The target is a DUF2934 domain-containing protein from Bradyrhizobium.

Target sequence: MDYLPELHRLEHQLDLAHRAMQRITDRETVQRLQAFAHEIGDRLRRLQAAAREEEIRRRAYDLWQTAGRPEGRDLDFWLSAEREFRRVDSYKPTRSSVDVE

Starting minibinder sequence: SESSIEKLADKILDAIEDDDTTREELIRLFRRLIREIKRIIKEEGEDEEEIEELDKLEKEIENFSKEEIKVHLVFLLALLILELHRRRRRRR

Co-folded model of the target and the binder:
């Protein structure tokens, strides 16, 4: 599944709402735009989380394949993939004592 | 389509934010926005009262200052964005 087109669309809608709010004086319309922006922001955050989860699954599958497709170790590869994404999200290099996978 | 409307929204907001945009360009964008709103009204089942209000506004814009045109543009654009979002929610 490709999330990029929808992520870009939601980001664009949020940008449009914020720019329009800067010039509107009608209180009801501003409140409605604020509610719209909040809803779009929530959808964006959920889609970003889904996209990251899909990337983790895809990486875990690659690790599993590369390891010779061992039976019963699905969680190990999922956790290894998840650690890679957490390491990238922080500015600190991480050393993990359980990085045998 | 919704992509076409979002591109029009970009053009309108860019024009409003650019101090060098002429009054004539703002009027052109205003008429383009009115056409899109009328198209949407007709898709829902025609509401002649709403279309008449839009026609009246389009005539009045010829007498508005540049700043008044910007105010009406952003307000109508906001209402269009909100209406399209409302319809999308109902289709779910």
């Amino acid at each position: 599944m490709d999330y990029l087109p929808e992520l870009h669309r939601l980001e664009h809608q949020l940008d449009l709402a914020h720019r329009a709010m800067q010039r509107i004086t009608d209180r009801e319309t501003v409140q409605r735009l604020q509610a719209f922006a909040h809803e779009i922001g929530d959808r964006l955050r959920r889609l970003q989380a889904a996209a990251r989860e899909e990337e983790i699954r895809r990486r875990a599958y690659d690790l599993w394949q590369t390891a010779g497709r061992p039976e019963g170790r699905d969680l190990d590869f999922w956790l290894s993939a998840e650690r890679e994404f957490r390491r990238v999200d922080s500015y600190k290099p991480t050393r993990s004592s359980v990085d045998v996978e | 389509s919704e992509s076409s409307i979002e591109k029009l929204a970009d053009k309108i907001l860019d024009a409003i934010e650019d101090d060098d945009t002429t009054r004539e360009e703002l009027i052109r964008l205003f008429r383009r926005l009115i056409r899109e709103i009328k198209r949407i009204i007709k898709e829902e089942g025609e509401d002649e009262e709403e279309i008449e209000e839009l026609d009246k506004l389009e005539k009045e814009i010829e007498n508005f200052s540049k700043e008044e045109i910007k105010v009406h543009l952003v307000f109508l654009l906001a209402l269009l964005i909100l209406e399209l979002h409302r319809r999308r929610r109902r289709r779910r």

All structures and binding outcomes here come from predictions of the interface, with no experiment behind them.

## Step 1: Leu13→Lys

The Leu13→Lys mutant is predicted to bind less avidly than the parent sequence, meaning the best design so far, here the starting one. Leu13, in the binder's first helix, rests against target Leu16 and Arg19. The variant cannot be placed reliably on the target, but a positive charge plausibly suits neither a hydrophobic leucine nor an arginine. Leu13 stays.

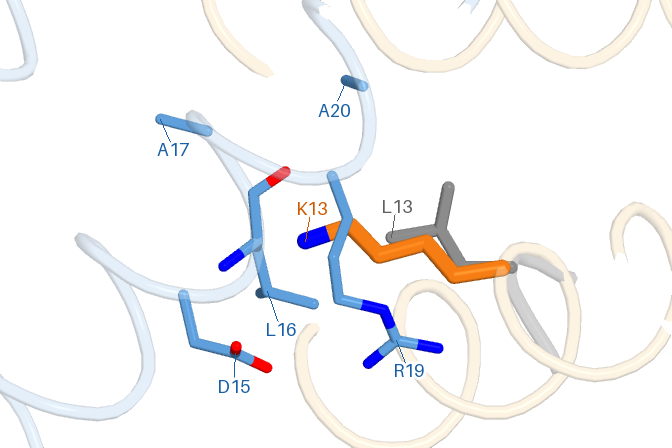
Leu13→Lys is laid onto the parent's pose, with the old side chain gray, the new one orange, and target residues, including Leu16, Arg19 and Ala20, blue. The close-ups each come from a single predicted structure, whose polar contacts are dashed; only those that persist from model to model count as bonds in the text.

## Step 2: His85→Tyr

From what the model says, His85→Tyr likely diminishes binding. In the binder's fourth helix, His85 lies against target Phe36 and Glu39 and hydrogen-bonds to the latter. Tyrosine keeps a ring but carries its hydrogen-bond donor farther from the backbone, which may spoil that pairing. Its own contacts are uncertain, and the change is dropped.

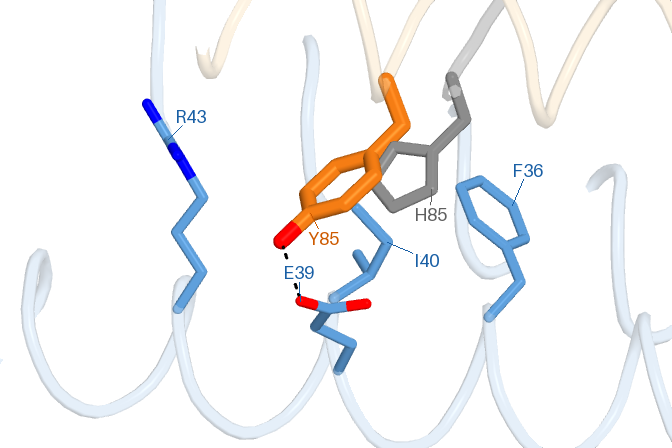
His85→Tyr is shown with target Phe36, Glu39, Ile40 and Arg43.

## Step 3: Phe75→Tyr

For the Phe75→Tyr variant, we expect binding on par with that of the parent sequence. Phe75, in binder helix 4, touches target Thr29 and the loop residue Asp26, whereas tyrosine keeps only the Thr29 contact. The added hydroxyl seems tolerated but offers no advantage, so phenylalanine remains.

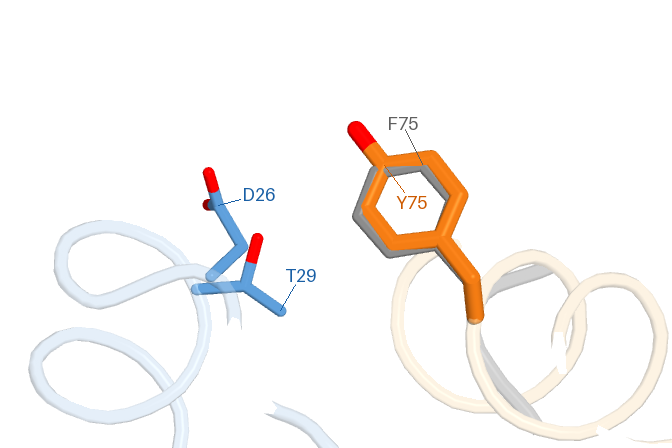
Phe75→Tyr is shown beside target Asp26 and Thr29.

## Step 4: Glu17→Lys + Val74→Phe

Glu17→Lys + Val74→Phe is a predicted loss for binding. Binder Glu17, in helix 1, forms a salt bridge with target Arg19, while binder Val74, in helix 4, sits against target Ala20, Arg23 and Ile24. No dependable arrangement emerges for the variant. Lysine could repel the arginine and phenylalanine could crowd its neighbours, but the effects cannot be separated. Neither change is kept.

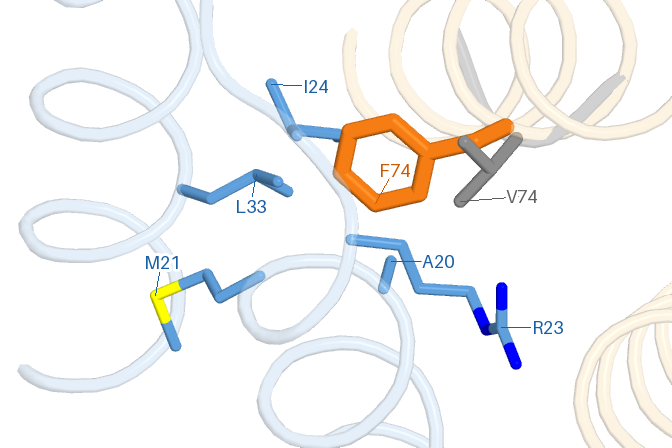
Val74→Phe is laid onto the parent's pose near target Ala20, Arg23 and Ile24.

## Step 5: His85→Ile

When His85→Ile is evaluated for its effect on binding, the prediction is unfavorable. Isoleucine is hydrophobic and could in principle lie against target Phe36, but its side chain cannot replace the hydrogen bond to target Glu39. That is a likely cost, although the variant's geometry is unresolved. Histidine stays.

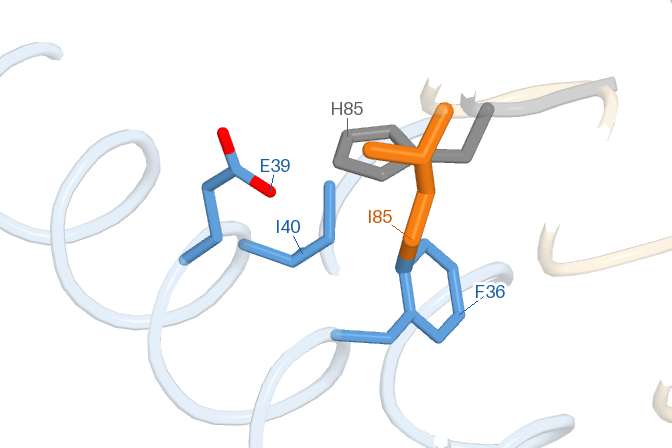
His85→Ile is shown with target Phe36, Glu39 and Ile40.

## Step 6: His85→Phe

The His85→Phe mutant is expected to bind less avidly than the parent sequence and is set aside. Phenylalanine offers target Phe36 a flat ring, as histidine does, but offers target Glu39 no polar partner. Without a trustworthy structure, we can only infer that an aromatic ring is not enough here.

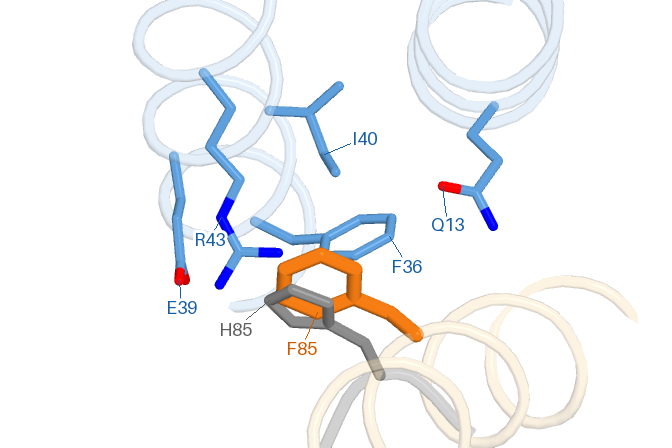
His85→Phe appears among target residues including Phe36, Glu39 and Ile40.

## Step 7: Asp14→Asn + Leu82→Ile

According to the model, Asp14→Asn + Leu82→Ile likely weakens binding. Binder Asp14, in helix 1, makes a salt bridge with target Arg19, and binder Leu82, in helix 4, lies against target Arg32 and Leu33. Both changes roughly conserve size, yet one removes a charge and the other moves a branch toward the backbone. Either could be responsible, and the new contacts are unclear. The parent sequence stands.

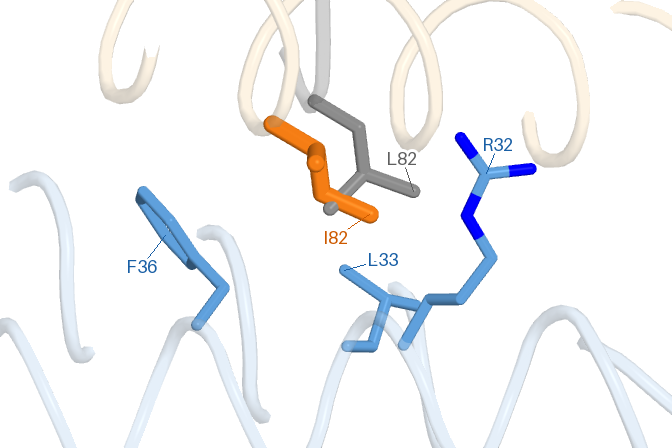
Leu82→Ile is shown with target Arg32, Leu33 and Phe36.

## Step 8: Asp10→Tyr + Phe75→Trp

For the Asp10→Tyr + Phe75→Trp variant, we expect weaker binding than for the parent sequence. Asp10, in binder helix 1, touches and hydrogen-bonds to target His12 and forms a salt bridge with target Arg19, though it lies near the like-charged target Asp15. Tyrosine would remove that repulsion but also the salt bridge, while tryptophan needs more room beside target Asp26 and Thr29. The variant has no convincing placement and neither change can be singled out. Both are discarded.

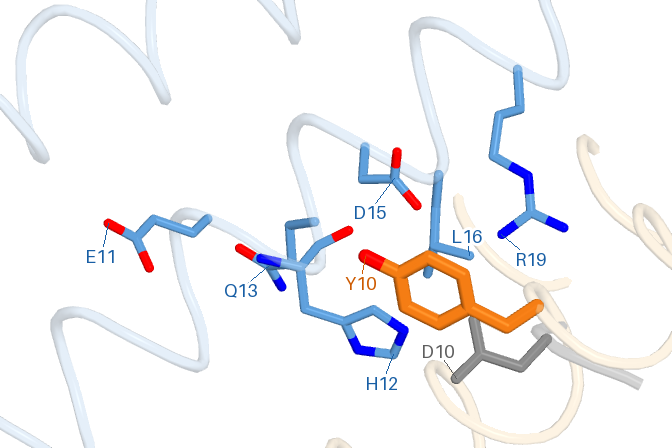
Asp10→Tyr is laid onto the parent's pose near target His12, Asp15 and Arg19.

## Step 9: Ile81→Gln

Ile81→Gln is a computed loss for binding. Ile81, in binder helix 4, makes a hydrophobic contact with target Phe36. Where glutamine would settle is uncertain, but burying its amide without a hydrogen-bond partner would probably be costly. Isoleucine is retained.

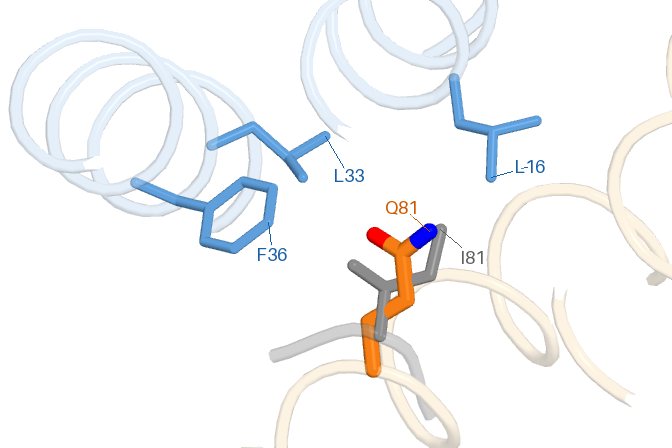
Ile81→Gln is laid onto the parent's pose beside target Leu16, Leu33 and Phe36.

## Step 10: Val74→Gln

Val74→Gln is assessed for its effect on binding, and the model's call is unfavorable. Glutamine is longer and more polar than valine, and may fit poorly against target Ala20, Arg23 and Ile24. The modelled complex is too uncertain to confirm this, and the change is not adopted.

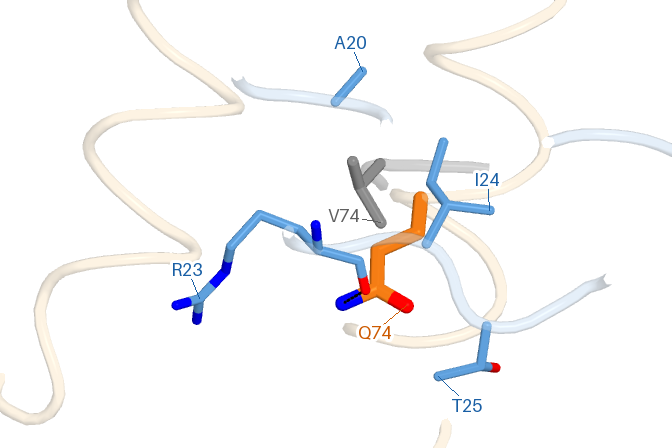
Val74→Gln is shown with target Ala20, Arg23, Ile24 and Thr25.

## Step 11: Val74→Ala

The Val74→Ala mutant is predicted to bind far more avidly than the parent sequence. Alanine only grazes target Ala20, Arg23 and Ile24, where valine makes fuller contact. Elsewhere, however, binder Glu67 gains a salt bridge with target Arg23, and binder Ile81 reaches target Leu16 as binder Glu6 loses touch with it.

A reasonable inference is that the smaller side chain lets helix 4 seat better, so giving up contact at one position can improve the interface as a whole. This variant becomes the parent sequence.

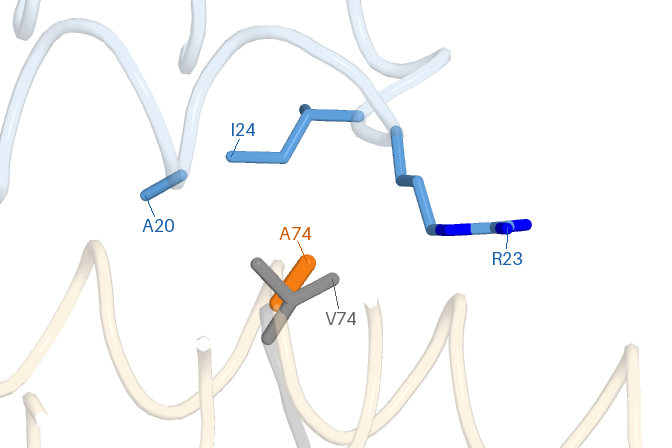
Val74→Ala is shown with target Ala20, Arg23 and Ile24.

## Step 12: His85→Arg

From what the model says, His85→Arg likely diminishes binding greatly. Arginine might seem a natural partner for target Glu39, but no reliable structure supports that pairing. It may be too long to reproduce histidine's fit against target Phe36 and Glu39, and target Arg43 nearby could repel it. His85 is kept.

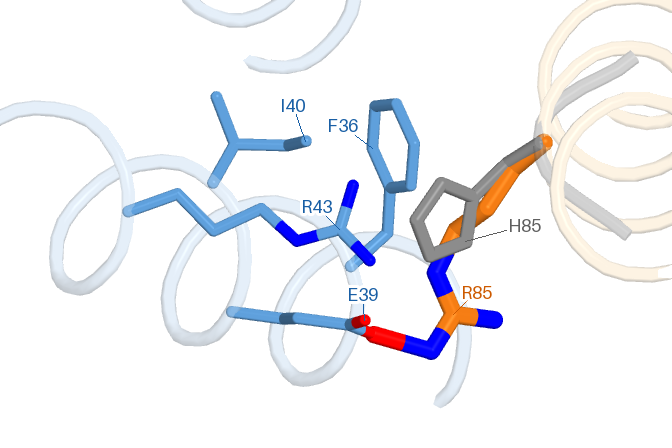
His85→Arg is shown with target Phe36, Glu39, Ile40 and Arg43.

## Step 13: Leu13→Tyr

For the Leu13→Tyr variant, we expect much weaker binding than for the parent sequence. Binder Leu13 now nestles against target Ala20 as well as Leu16 and Arg19. A rigid ring with a polar tip probably fits this space badly, though its position cannot be established. Leucine remains.

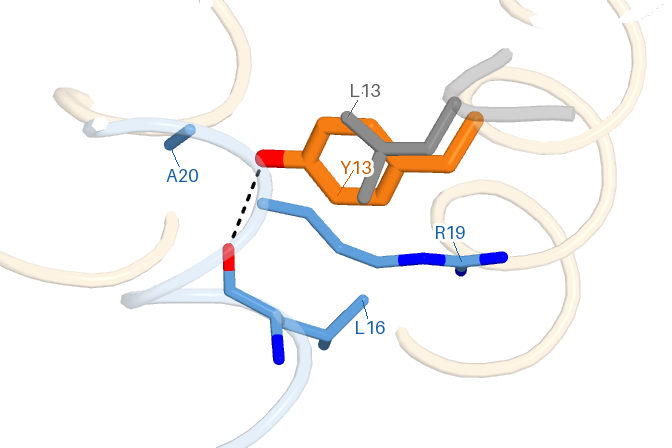
Leu13→Tyr is shown with target Leu16, Arg19 and Ala20.

## Step 14: Leu13→Trp + Phe75→Gln

Leu13→Trp + Phe75→Gln is a large predicted loss for binding. Tryptophan brings still more bulk toward target Leu16, Arg19 and Ala20, while glutamine removes the ring that rests on target Thr29. Crowding at binder position 13 would agree with step 13, but the complex is poorly defined and either change may contribute. Neither is carried forward.

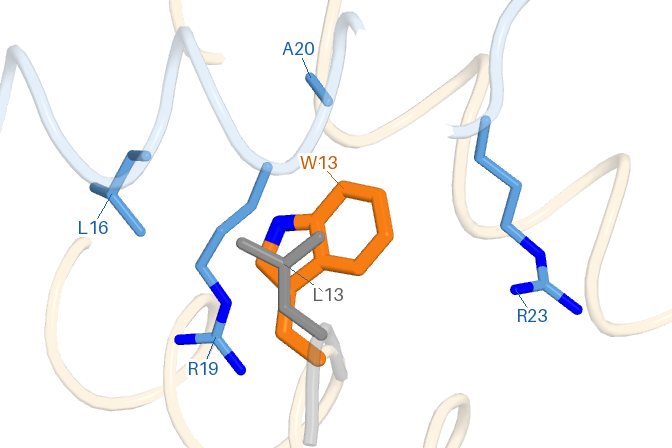
Leu13→Trp is shown with target Leu16, Arg19, Ala20 and Arg23.

## Step 15: Ala78→Gly + Arg89→Lys

When Ala78→Gly + Arg89→Lys is evaluated for binding, the prediction is favorable. Both positions lie in binder helix 4. Ala78 rests on target Leu33, whereas glycine only brushes target Ile24 and Leu33. Arg89 forms a salt bridge with target Glu39, which lysine scarcely reaches. Meanwhile, binder Ile81 gains a contact with target Leu33.

Glycine usually destabilizes a helix, but removing a methyl group may allow a closer approach here. The local contacts do not explain the gain, and neither change can be credited alone. Both enter the parent sequence.

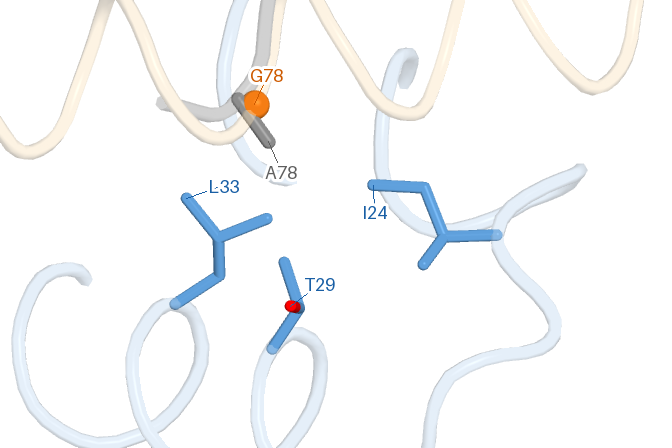
Ala78→Gly is shown with target Ile24, Thr29 and Leu33.

## Step 16: Ala74→Tyr

The Ala74→Tyr mutant is expected to bind far less avidly than the parent sequence, in which binder Ala74 lies against target Arg23. The variant finds no well-defined position on the target. Together with the glutamine and alanine results, this suggests that the site has room for only a small side chain. Alanine stays.

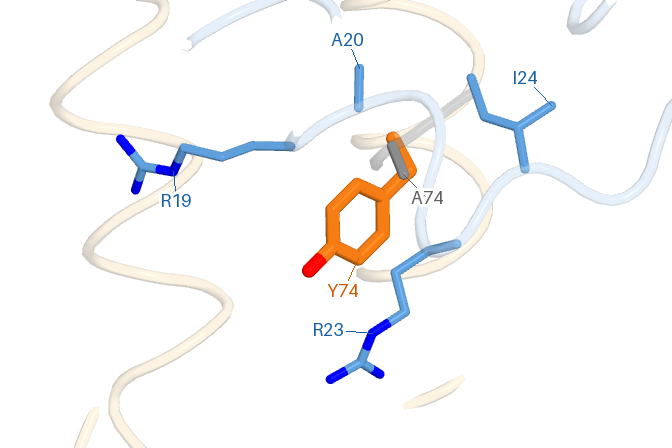
Ala74→Tyr is shown with target Arg19, Ala20, Arg23 and Ile24.

## Step 17: Asp10→Glu + Leu79→Gln

According to the model, Asp10→Glu + Leu79→Gln likely weakens binding sharply. Binder Asp10 hydrogen-bonds to target His12 near target Asp15, so a longer acid might lose the bond or increase the repulsion. Leu79, in binder helix 4, has only glancing contact with target Thr29 and Arg32, but a polar replacement could disturb the binder's own packing. With paired changes and an uncertain structure, the cause remains open. Both are dropped.

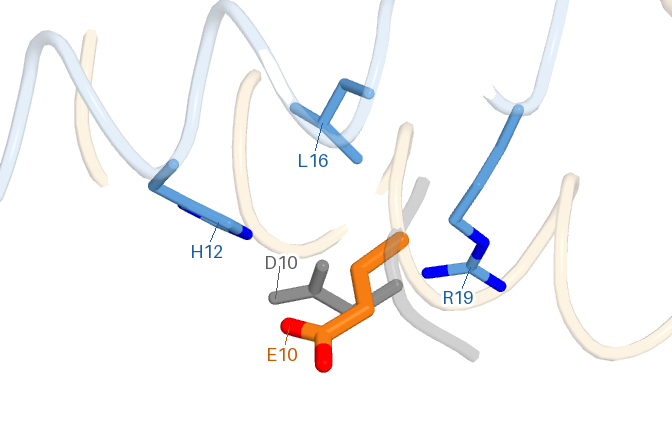
Asp10→Glu is shown with target His12, Leu16 and Arg19.

## Step 18: Lys59→Arg

For the Lys59→Arg variant, we expect binding about equal to that of the parent sequence. Position 59 lies in binder helix 3, where neither side chain makes lasting contact with the target. Exchanging one positive residue for another there presumably matters little, and lysine is retained.

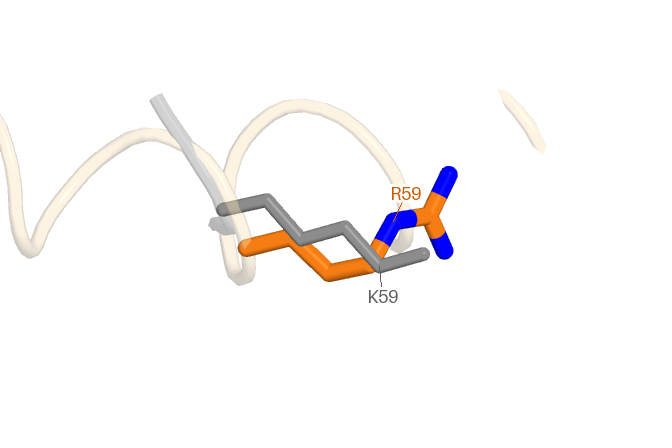
Lys59→Arg is shown with no target residue close enough to draw.

## What the target asks of a binder

The best design carries Val74→Ala + Ala78→Gly + Arg89→Lys. It is predicted to bind far better than the starting design, with moderate confidence in the modelled interface.

Final sequence: SESSIEKLADKILDAIEDDDTTREELIRLFRRLIREIKRIIKEEGEDEEEIEELDKLEKEIENFSKEEIKVHLAFLLGLLILELHRRRKRRR

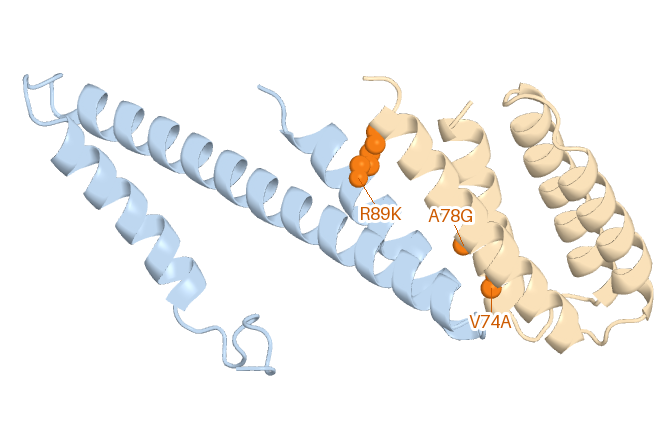
The final complex is shown with the target pale blue, the binder pale orange, and side chains that differ from the start as orange spheres.

The predictions favor an interface carried by binder helices 1 and 4. In helix 1, they favor leucine at position 13, against target Leu16, Arg19 and Ala20, over lysine or a large ring. Around it, the best design keeps acidic side chains: Asp10 for target His12, and Asp14 and Glu17 for target Arg19. These acids are changed only alongside other residues, so their individual importance is less certain.

In helix 4, the clearest preference is for a small residue at position 74, where alanine accompanies a salt bridge from binder Glu67 to target Arg23. Gly78 and Lys89 are supported only as a pair. Hydrophobic Ile81 and Leu82 together cover target Leu16, Leu33 and Phe36, while binder position 75 accepts phenylalanine or tyrosine. At binder position 85, histidine both touches target Phe36 and hydrogen-bonds to target Glu39, and it is favored over tyrosine, phenylalanine, isoleucine and arginine.

The predictions therefore argue against adding bulk at binder positions 13 and 74, putting polar side chains at 13 or 81, and replacing His85.